# Designing a nanobody against a DUF2642 domain-containing protein from Bacillales

Target sequence: MSHIEWTLSDPFVYQGLLELEGEMIGIQTTRGTLRGKLESVQPDHIMVEMGGRLFSVRVAQIIWFYRDEDDKKHHE

Starting nanobody, numbered sequentially along the chain: QVQLVESGGGLVQVGGSLRLSCVVSGSVSGIKSMGWYRQAPGKRREMVADITGKGYLVYAGSVKGRFTISRDNAKKTSYLQMNNVKPEDTGVYYCRLLTRDKYWGQGTQVTVSS

Computed backbone of the complex, before any changes:
């Protein structure tokens, strides 16, 4: 029986995304930014819900991500 | 109600082998992943290996080719086979189960000595 195996040179990205599963997150990808609810995490992609639609985002295209809070107000 | 109990930790010589076990008790459904993490003194807890809900195997590059994760669904047990251990493998190893909730075991110490 064959199986799919992944080796992660930086497992902290995968680990960090797993810790945010179920939460609103912001993501900078190589092609733009997006914000939504992190619905699932896999080693090669995540599923993000935005505006009632579920998007598959490649982990390899994520530059940074963060736990998203309410829109920033005028501070600083 | 759901508990994870690790066992199999201890002292092992450099280049040796050790097998860790994690037994899940209680009712569990909807498993999204089941994995092993480790934490060395002064470092943050890092993923070592994980089995996704679809059965994909995920390894940290630092253990590639040396560690093998597996599970026995009938026994509700996850295993981490640690081969050719190195000093940097020393730490507390935690079993983690992800469903709708996150569950952690108590941890088991692995110490690699020369």
């Amino acid at each position: 029986m064959s199986h799919i195996e992944w080796t992660l040179s930086d497992p902290f990205v995968y680990q960090g995304l797993l810790e945010l599963e179920g939460e609103m997150i912001g993501i900078q990808t190589t092609r733009g930014t997006l914000r939504g609810k992190l619905e699932s995490v896999q080693p090669d992609h995540i599923m993000v819900e935005m505006g009632g639609r579920l998007f598959s985002v490649r982990v390899a295209q994520i530059i940074w991500f963060y736990r998203d809070e309410d829109d920033k107000k005028h501070h600083e | 109600q759901v508990q994870l109990v690790e066992s199999g930790g201890g002292l092992v010589q450099v280049g040796g082998s050790l097998r860790l076990s994690c037994v899940v008790s209680g009712s569990v459904s909807g498993i999204k992943s089941m994995g092993w993490y480790r934490q060395a003194p002064g470092k943050r807890r890092e993923m070592v290996a994980d089995i996704t809900g679809k059965g994909y195997l995920v390894y940290a590059g630092s253990v590639k080719g040396r560690f093998t994760i597996s599970r026995d669904n009938a026994k509700k047990t996850s295993y981490l086979q640690m081969n050719n251990v190195k000093p940097e493998d020393t730490g507390v190893y935690y079993c983690r189960l992800l469903t709708r909730d996150k569950y952690w075991g108590q941890g088991t110490q692995v110490t690699v000595s020369s």

All structures and binding changes here are computed predictions rather than measurements.

## Step 1: V58Y

Is predicted binding gained or reduced with V58Y? Greatly reduced. In the binder's CDR2, V58 nestles against target W6, L8, Y14 and P43. The variant cannot be placed reliably, probably because tyrosine overfills this hydrophobic pocket. The starting design remains the parent sequence.

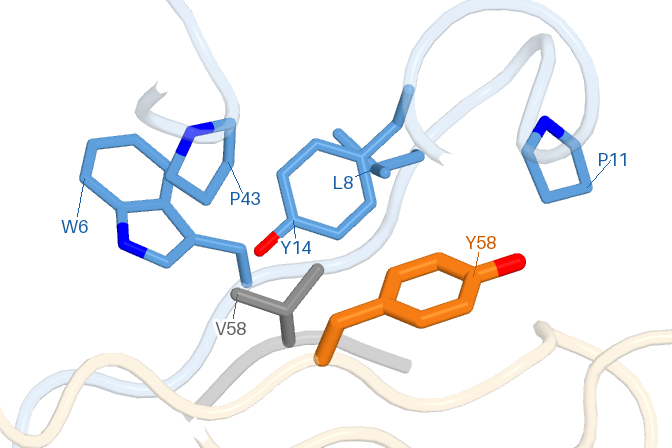
V58Y beside target W6, L8, P11, Y14 and P43, with the old side chain gray, the new one orange and target residues blue. Throughout, dashed lines are the polar contacts of just the one model drawn; the discussion ignores those that don't recur across predictions.

## Step 2: Y59S

Is Y59S a predicted gain, loss or neutral change? About neutral. Serine gives up this CDR2 position's packing against target E5 but keeps its backbone hydrogen bonds to W6 and L8, which may matter more than the ring. Binder K102 also gains a salt bridge to target E23. Y59 stays.

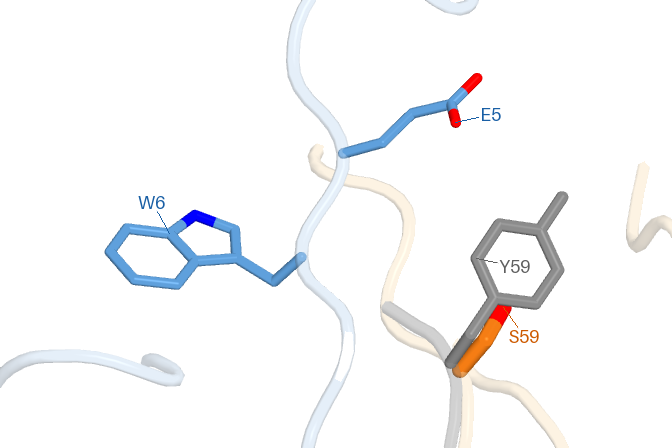
Y59S with target E5 and W6.

## Step 3: L57I

Does L57I weaken or strengthen the modelled association? Neither, to any clear degree. In CDR2, L57 rests against target H3 and E5 and pairs its backbone with I4 and W6. Isoleucine, similar in size, keeps all but the H3 contact, though binder Y59 loses touch with target E5. L57 stays.

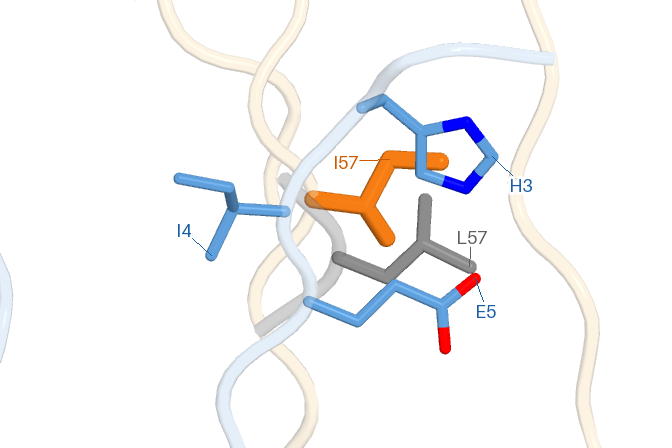
L57I with target H3, I4 and E5.

## Step 4: V58M

With V58M, is binding expected to rise or fall? It falls sharply, and no dependable complex emerges. Methionine is hydrophobic but longer than valine, so the pocket formed by target W6, L8, Y14 and P43 seems to demand compactness. V58 stays.

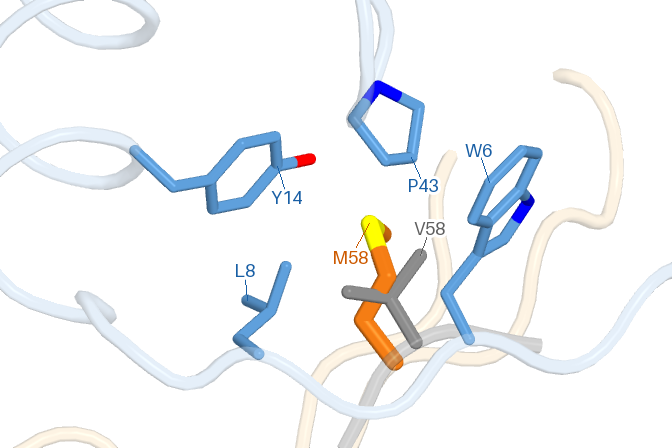
V58M with target W6, L8, Y14 and P43.

## Step 5: L57P

How does L57P count for predicted binding: gain, loss or neutral? A loss, with the binder's placement uncertain. Proline lacks an amide hydrogen, so it probably disrupts the backbone pairing with target I4 and W6. The mutation is dropped.

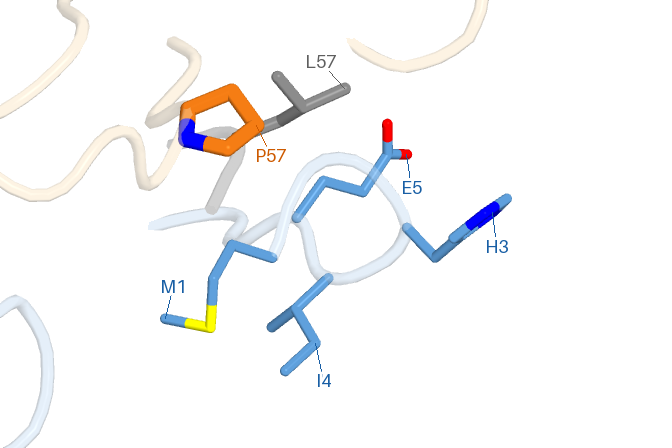
L57P with target M1, H3, I4 and E5.

## Step 6: T52H and L57S

Do T52H and L57S weaken or strengthen the predicted association? They weaken it, leaving no trustworthy pose. In CDR2, T52 only grazes target Y14, Q42 and P43. Histidine may crowd them, while serine offers H3 and E5 less surface than leucine does. Either could be responsible, and neither is kept.

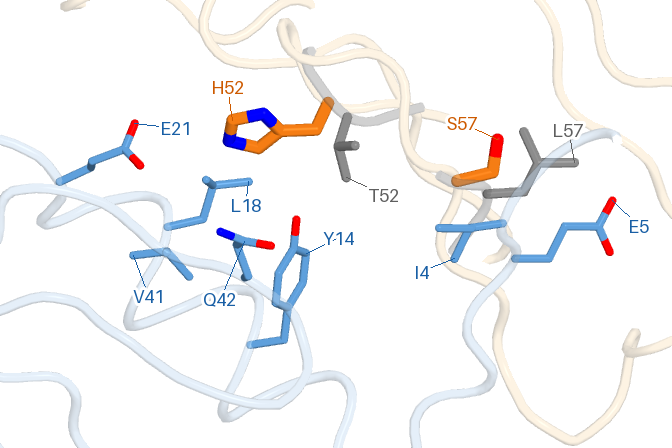
T52H and L57S with target I4, E5, Y14, L18, E21, V41 and Q42.

## Step 7: L57A

Is modelled binding gained or reduced with L57A? Reduced, again without a reliable pose. Alanine can still form backbone hydrogen bonds, which suggests that position 57 also needs enough side chain to cover target H3 or E5. The parent sequence is unchanged.

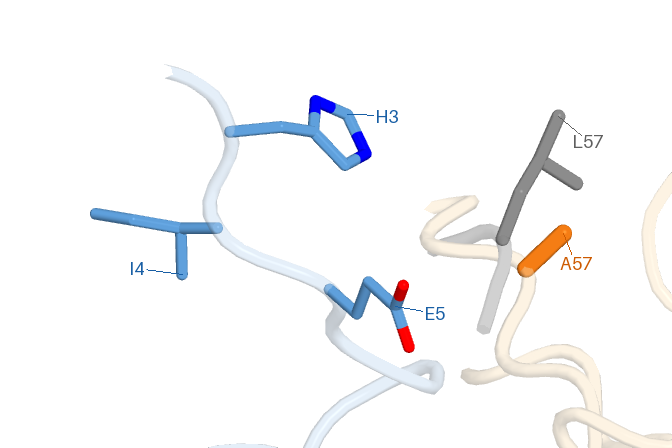
L57A with target H3, I4 and E5.

## Step 8: D50R

Is D50R a gain, a loss or neutral in the prediction? A loss. D50, in CDR2, lies against target Y14 and hydrogen-bonds to it. The variant has no convincing pose, perhaps because long, positive arginine cannot replace a short hydrogen-bond acceptor. D50 stays.

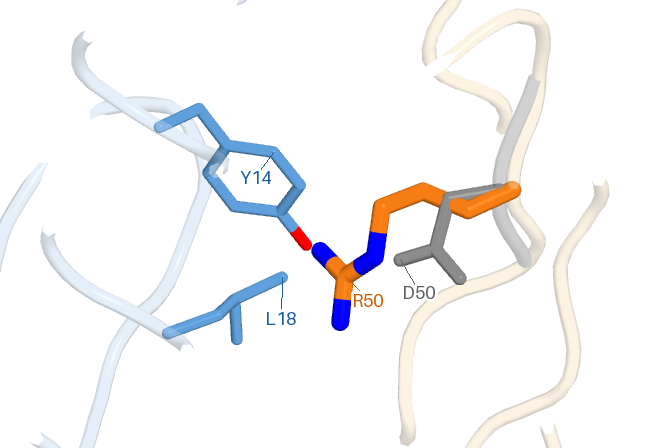
D50R laid onto the earlier design's pose, with target Y14 and L18.

## Step 9: L98I

Does L98I loosen or tighten the computed association? It tightens it. In CDR3, L98 merely brushes target L18 and E21, whereas isoleucine packs against L18, its earlier branch apparently fitting this helix better.

Binder K54 also meets target Q42. Binder K102 shifts its hydrogen bond from the backbone of target E19 to that of E21 and gains a salt bridge to E23. L98I enters the parent sequence.

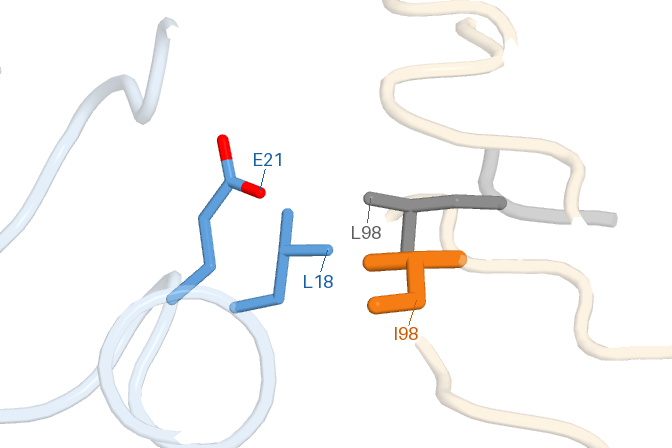
L98I with target L18 and E21.

## Step 10: L57Y

Is predicted binding gained or reduced with L57Y? Gained. In the current parent sequence, L57 packs only against target E5. Tyrosine reaches H3 too and preserves the backbone pairing with I4 and W6, so its broad ring plausibly covers more of the target's N-terminal stretch. Binder S33 picks up target L18, while binder V58 loses contact with target W6. L57Y is carried forward.

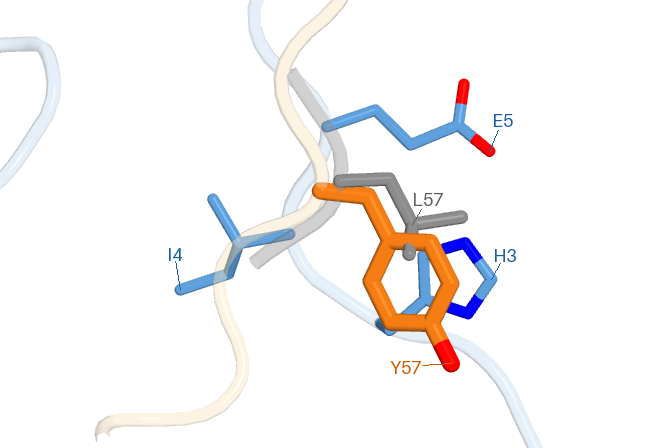
L57Y with target H3, I4 and E5.

## Step 11: G53A and G55R

Do G53A and G55R amount to a predicted gain, a loss or no change? A gain. Both lie in CDR2, where position 53 has no lasting target contact before or after. G55 only skims target H3 and I4, but arginine lies against M1 and H3, hydrogen-bonds to the S2 backbone and pairs its own backbone with I4. Binder V58 also regains target W6.

The contacts point toward R55, although this step cannot separate the mutations. Both join the parent sequence.

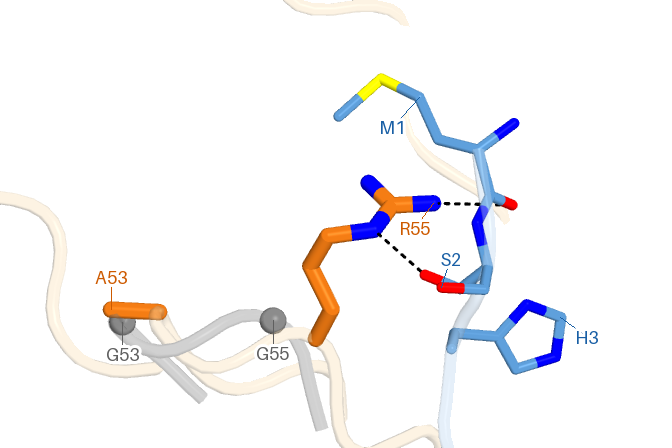
G53A and G55R with target M1, S2 and H3.

## Step 12: R55Y and K102N

Do R55Y and K102N weaken or strengthen the modelled association? They weaken it greatly. Y55 gives up arginine's hold on the target's N-terminus and hardly reaches H3 and I4. In CDR3, short, neutral N102 only grazes target E19, losing lysine's E21 hydrogen bond and E23 salt bridge.

Binder Y56 also lets go of target D44, and small contact gains elsewhere do not compensate. The damage cannot be assigned to one mutation, and both are dropped.

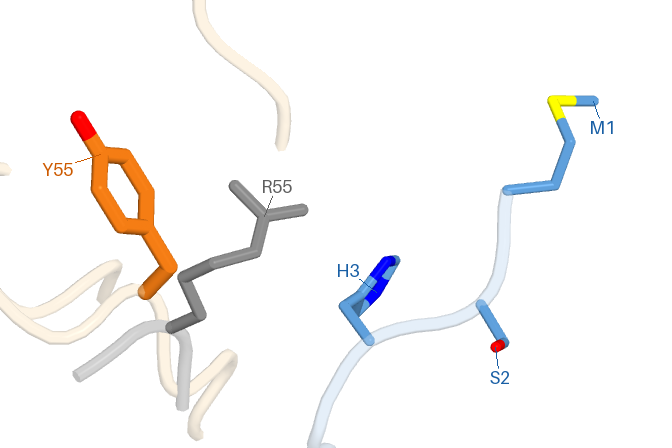
R55Y with target M1, S2 and H3.

## Step 13: D50M and R96N

Is binding expected to be gained or reduced with D50M and R96N? Greatly reduced, with no reliable placement. Methionine cannot reproduce D50's hydrogen bond to target Y14, and asparagine lacks the charge for R96's salt bridge from CDR3 to target E19. Either loss could matter, and the parent sequence stands.

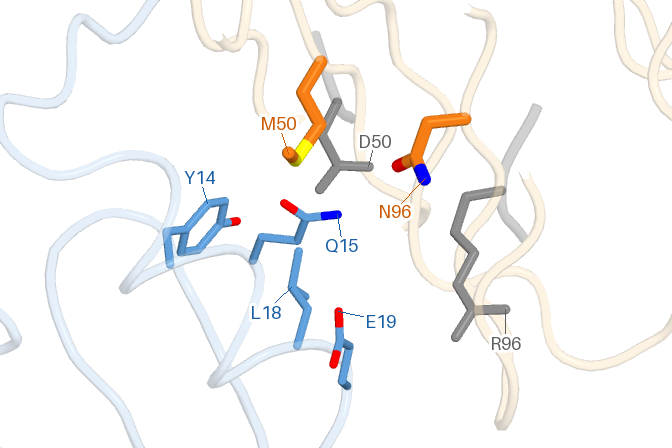
D50M and R96N with target Y14, Q15, L18 and E19.

## Step 14: Y56R

Is Y56R a computed gain, loss or neutral change? A large loss. Y56, in CDR2, spans target I4, Q42, P43 and D44 and hydrogen-bonds to D44. Arginine makes only a salt bridge to D44, and neighbouring binder R55 loses its contacts with target M1, H3 and I4. A charge pair seems a poor exchange for the ring's broad packing, so Y56 stays.

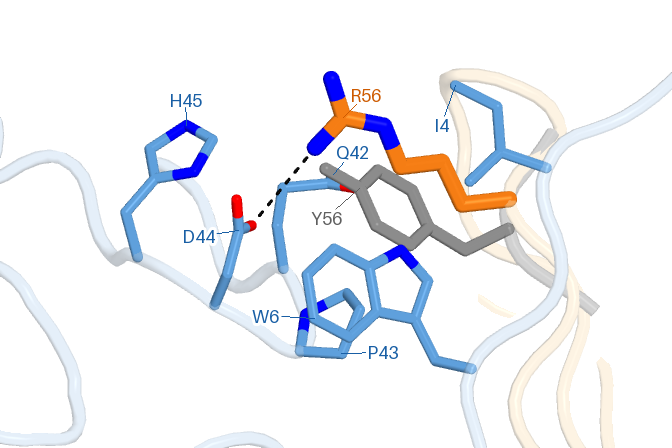
Y56R with target I4, W6, Q42, P43, D44 and H45.

## Step 15: Y56V and Y57Q

Do Y56V and Y57Q weaken or strengthen the predicted association? They weaken it severely, and the pose becomes uncertain. Valine is probably too short to span target I4 and D44, and glutamine offers H3 no ring. Their separate effects are unknown, and both tyrosines stay.

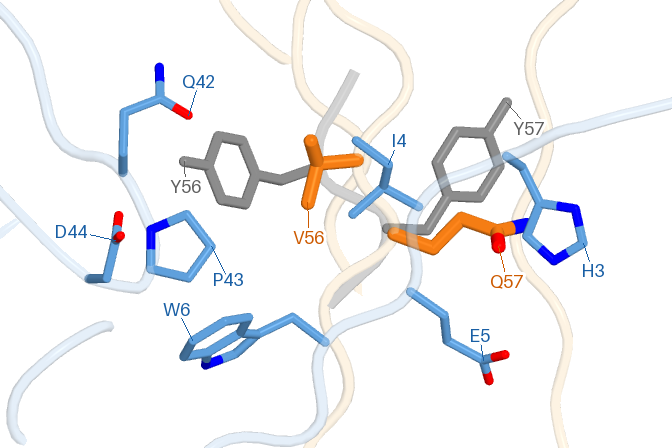
Y56V and Y57Q with target H3, I4, E5, W6, Q42, P43 and D44.

## Step 16: R55G

Is modelled binding gained or reduced with R55G? Reduced. Glycine loses the packing on target M1 and H3 and the hydrogen bonds to S2 and I4, leaving only glancing contact. Because binder A53 is still present, this isolates a contribution from arginine. R55 stays.

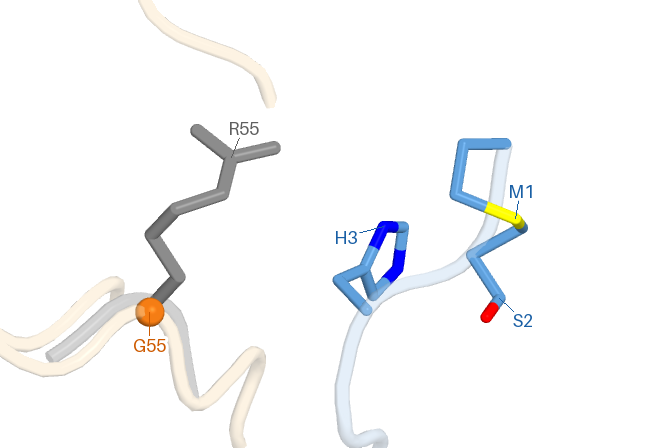
R55G with target M1, S2 and H3.

## What this target wants from a binder

The best design carries G53A, G55R, L57Y and L98I. It has a confidently modelled interface and is predicted to bind far better than the start.

Final sequence: QVQLVESGGGLVQVGGSLRLSCVVSGSVSGIKSMGWYRQAPGKRREMVADITAKRYYVYAGSVKGRFTISRDNAKKTSYLQMNNVKPEDTGVYYCRLITRDKYWGQGTQVTVSS

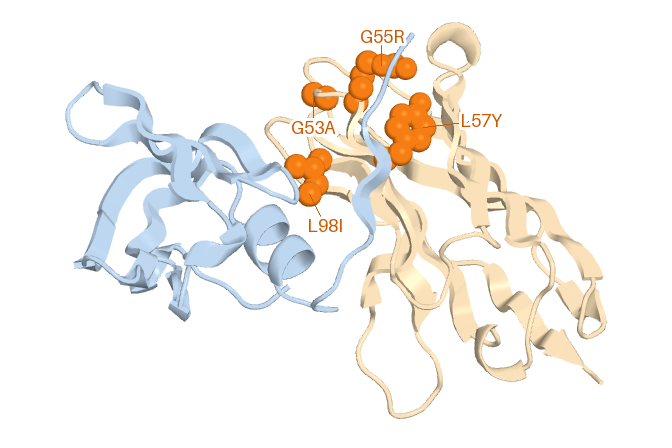
The final complex, with the target pale blue, the binder pale orange and side chains that differ from the start as orange spheres.

The predictions favor a CDR2 that pairs its backbone with target I4, W6 and L8. Along it, they favor arginine at 55 for the target's N-terminus, tyrosines at 56 and 57 for broad packing, and compact valine in the pocket at 58. Position 59 tolerates serine, and the value of A53 is unresolved.

Around the target helix, they favor binder I98 against L18 and D50 against Y14. Binder R96 and K102 complement acidic target E19 and E23, though neither is mutated alone. Untested framework residues Y37 and R44 to M47 contact target F12, Y14 and Q15.

The predictions argue against enlarging binder position 58, placing proline or a small residue at 57, putting arginine at 50 or 56, and returning 55 to glycine.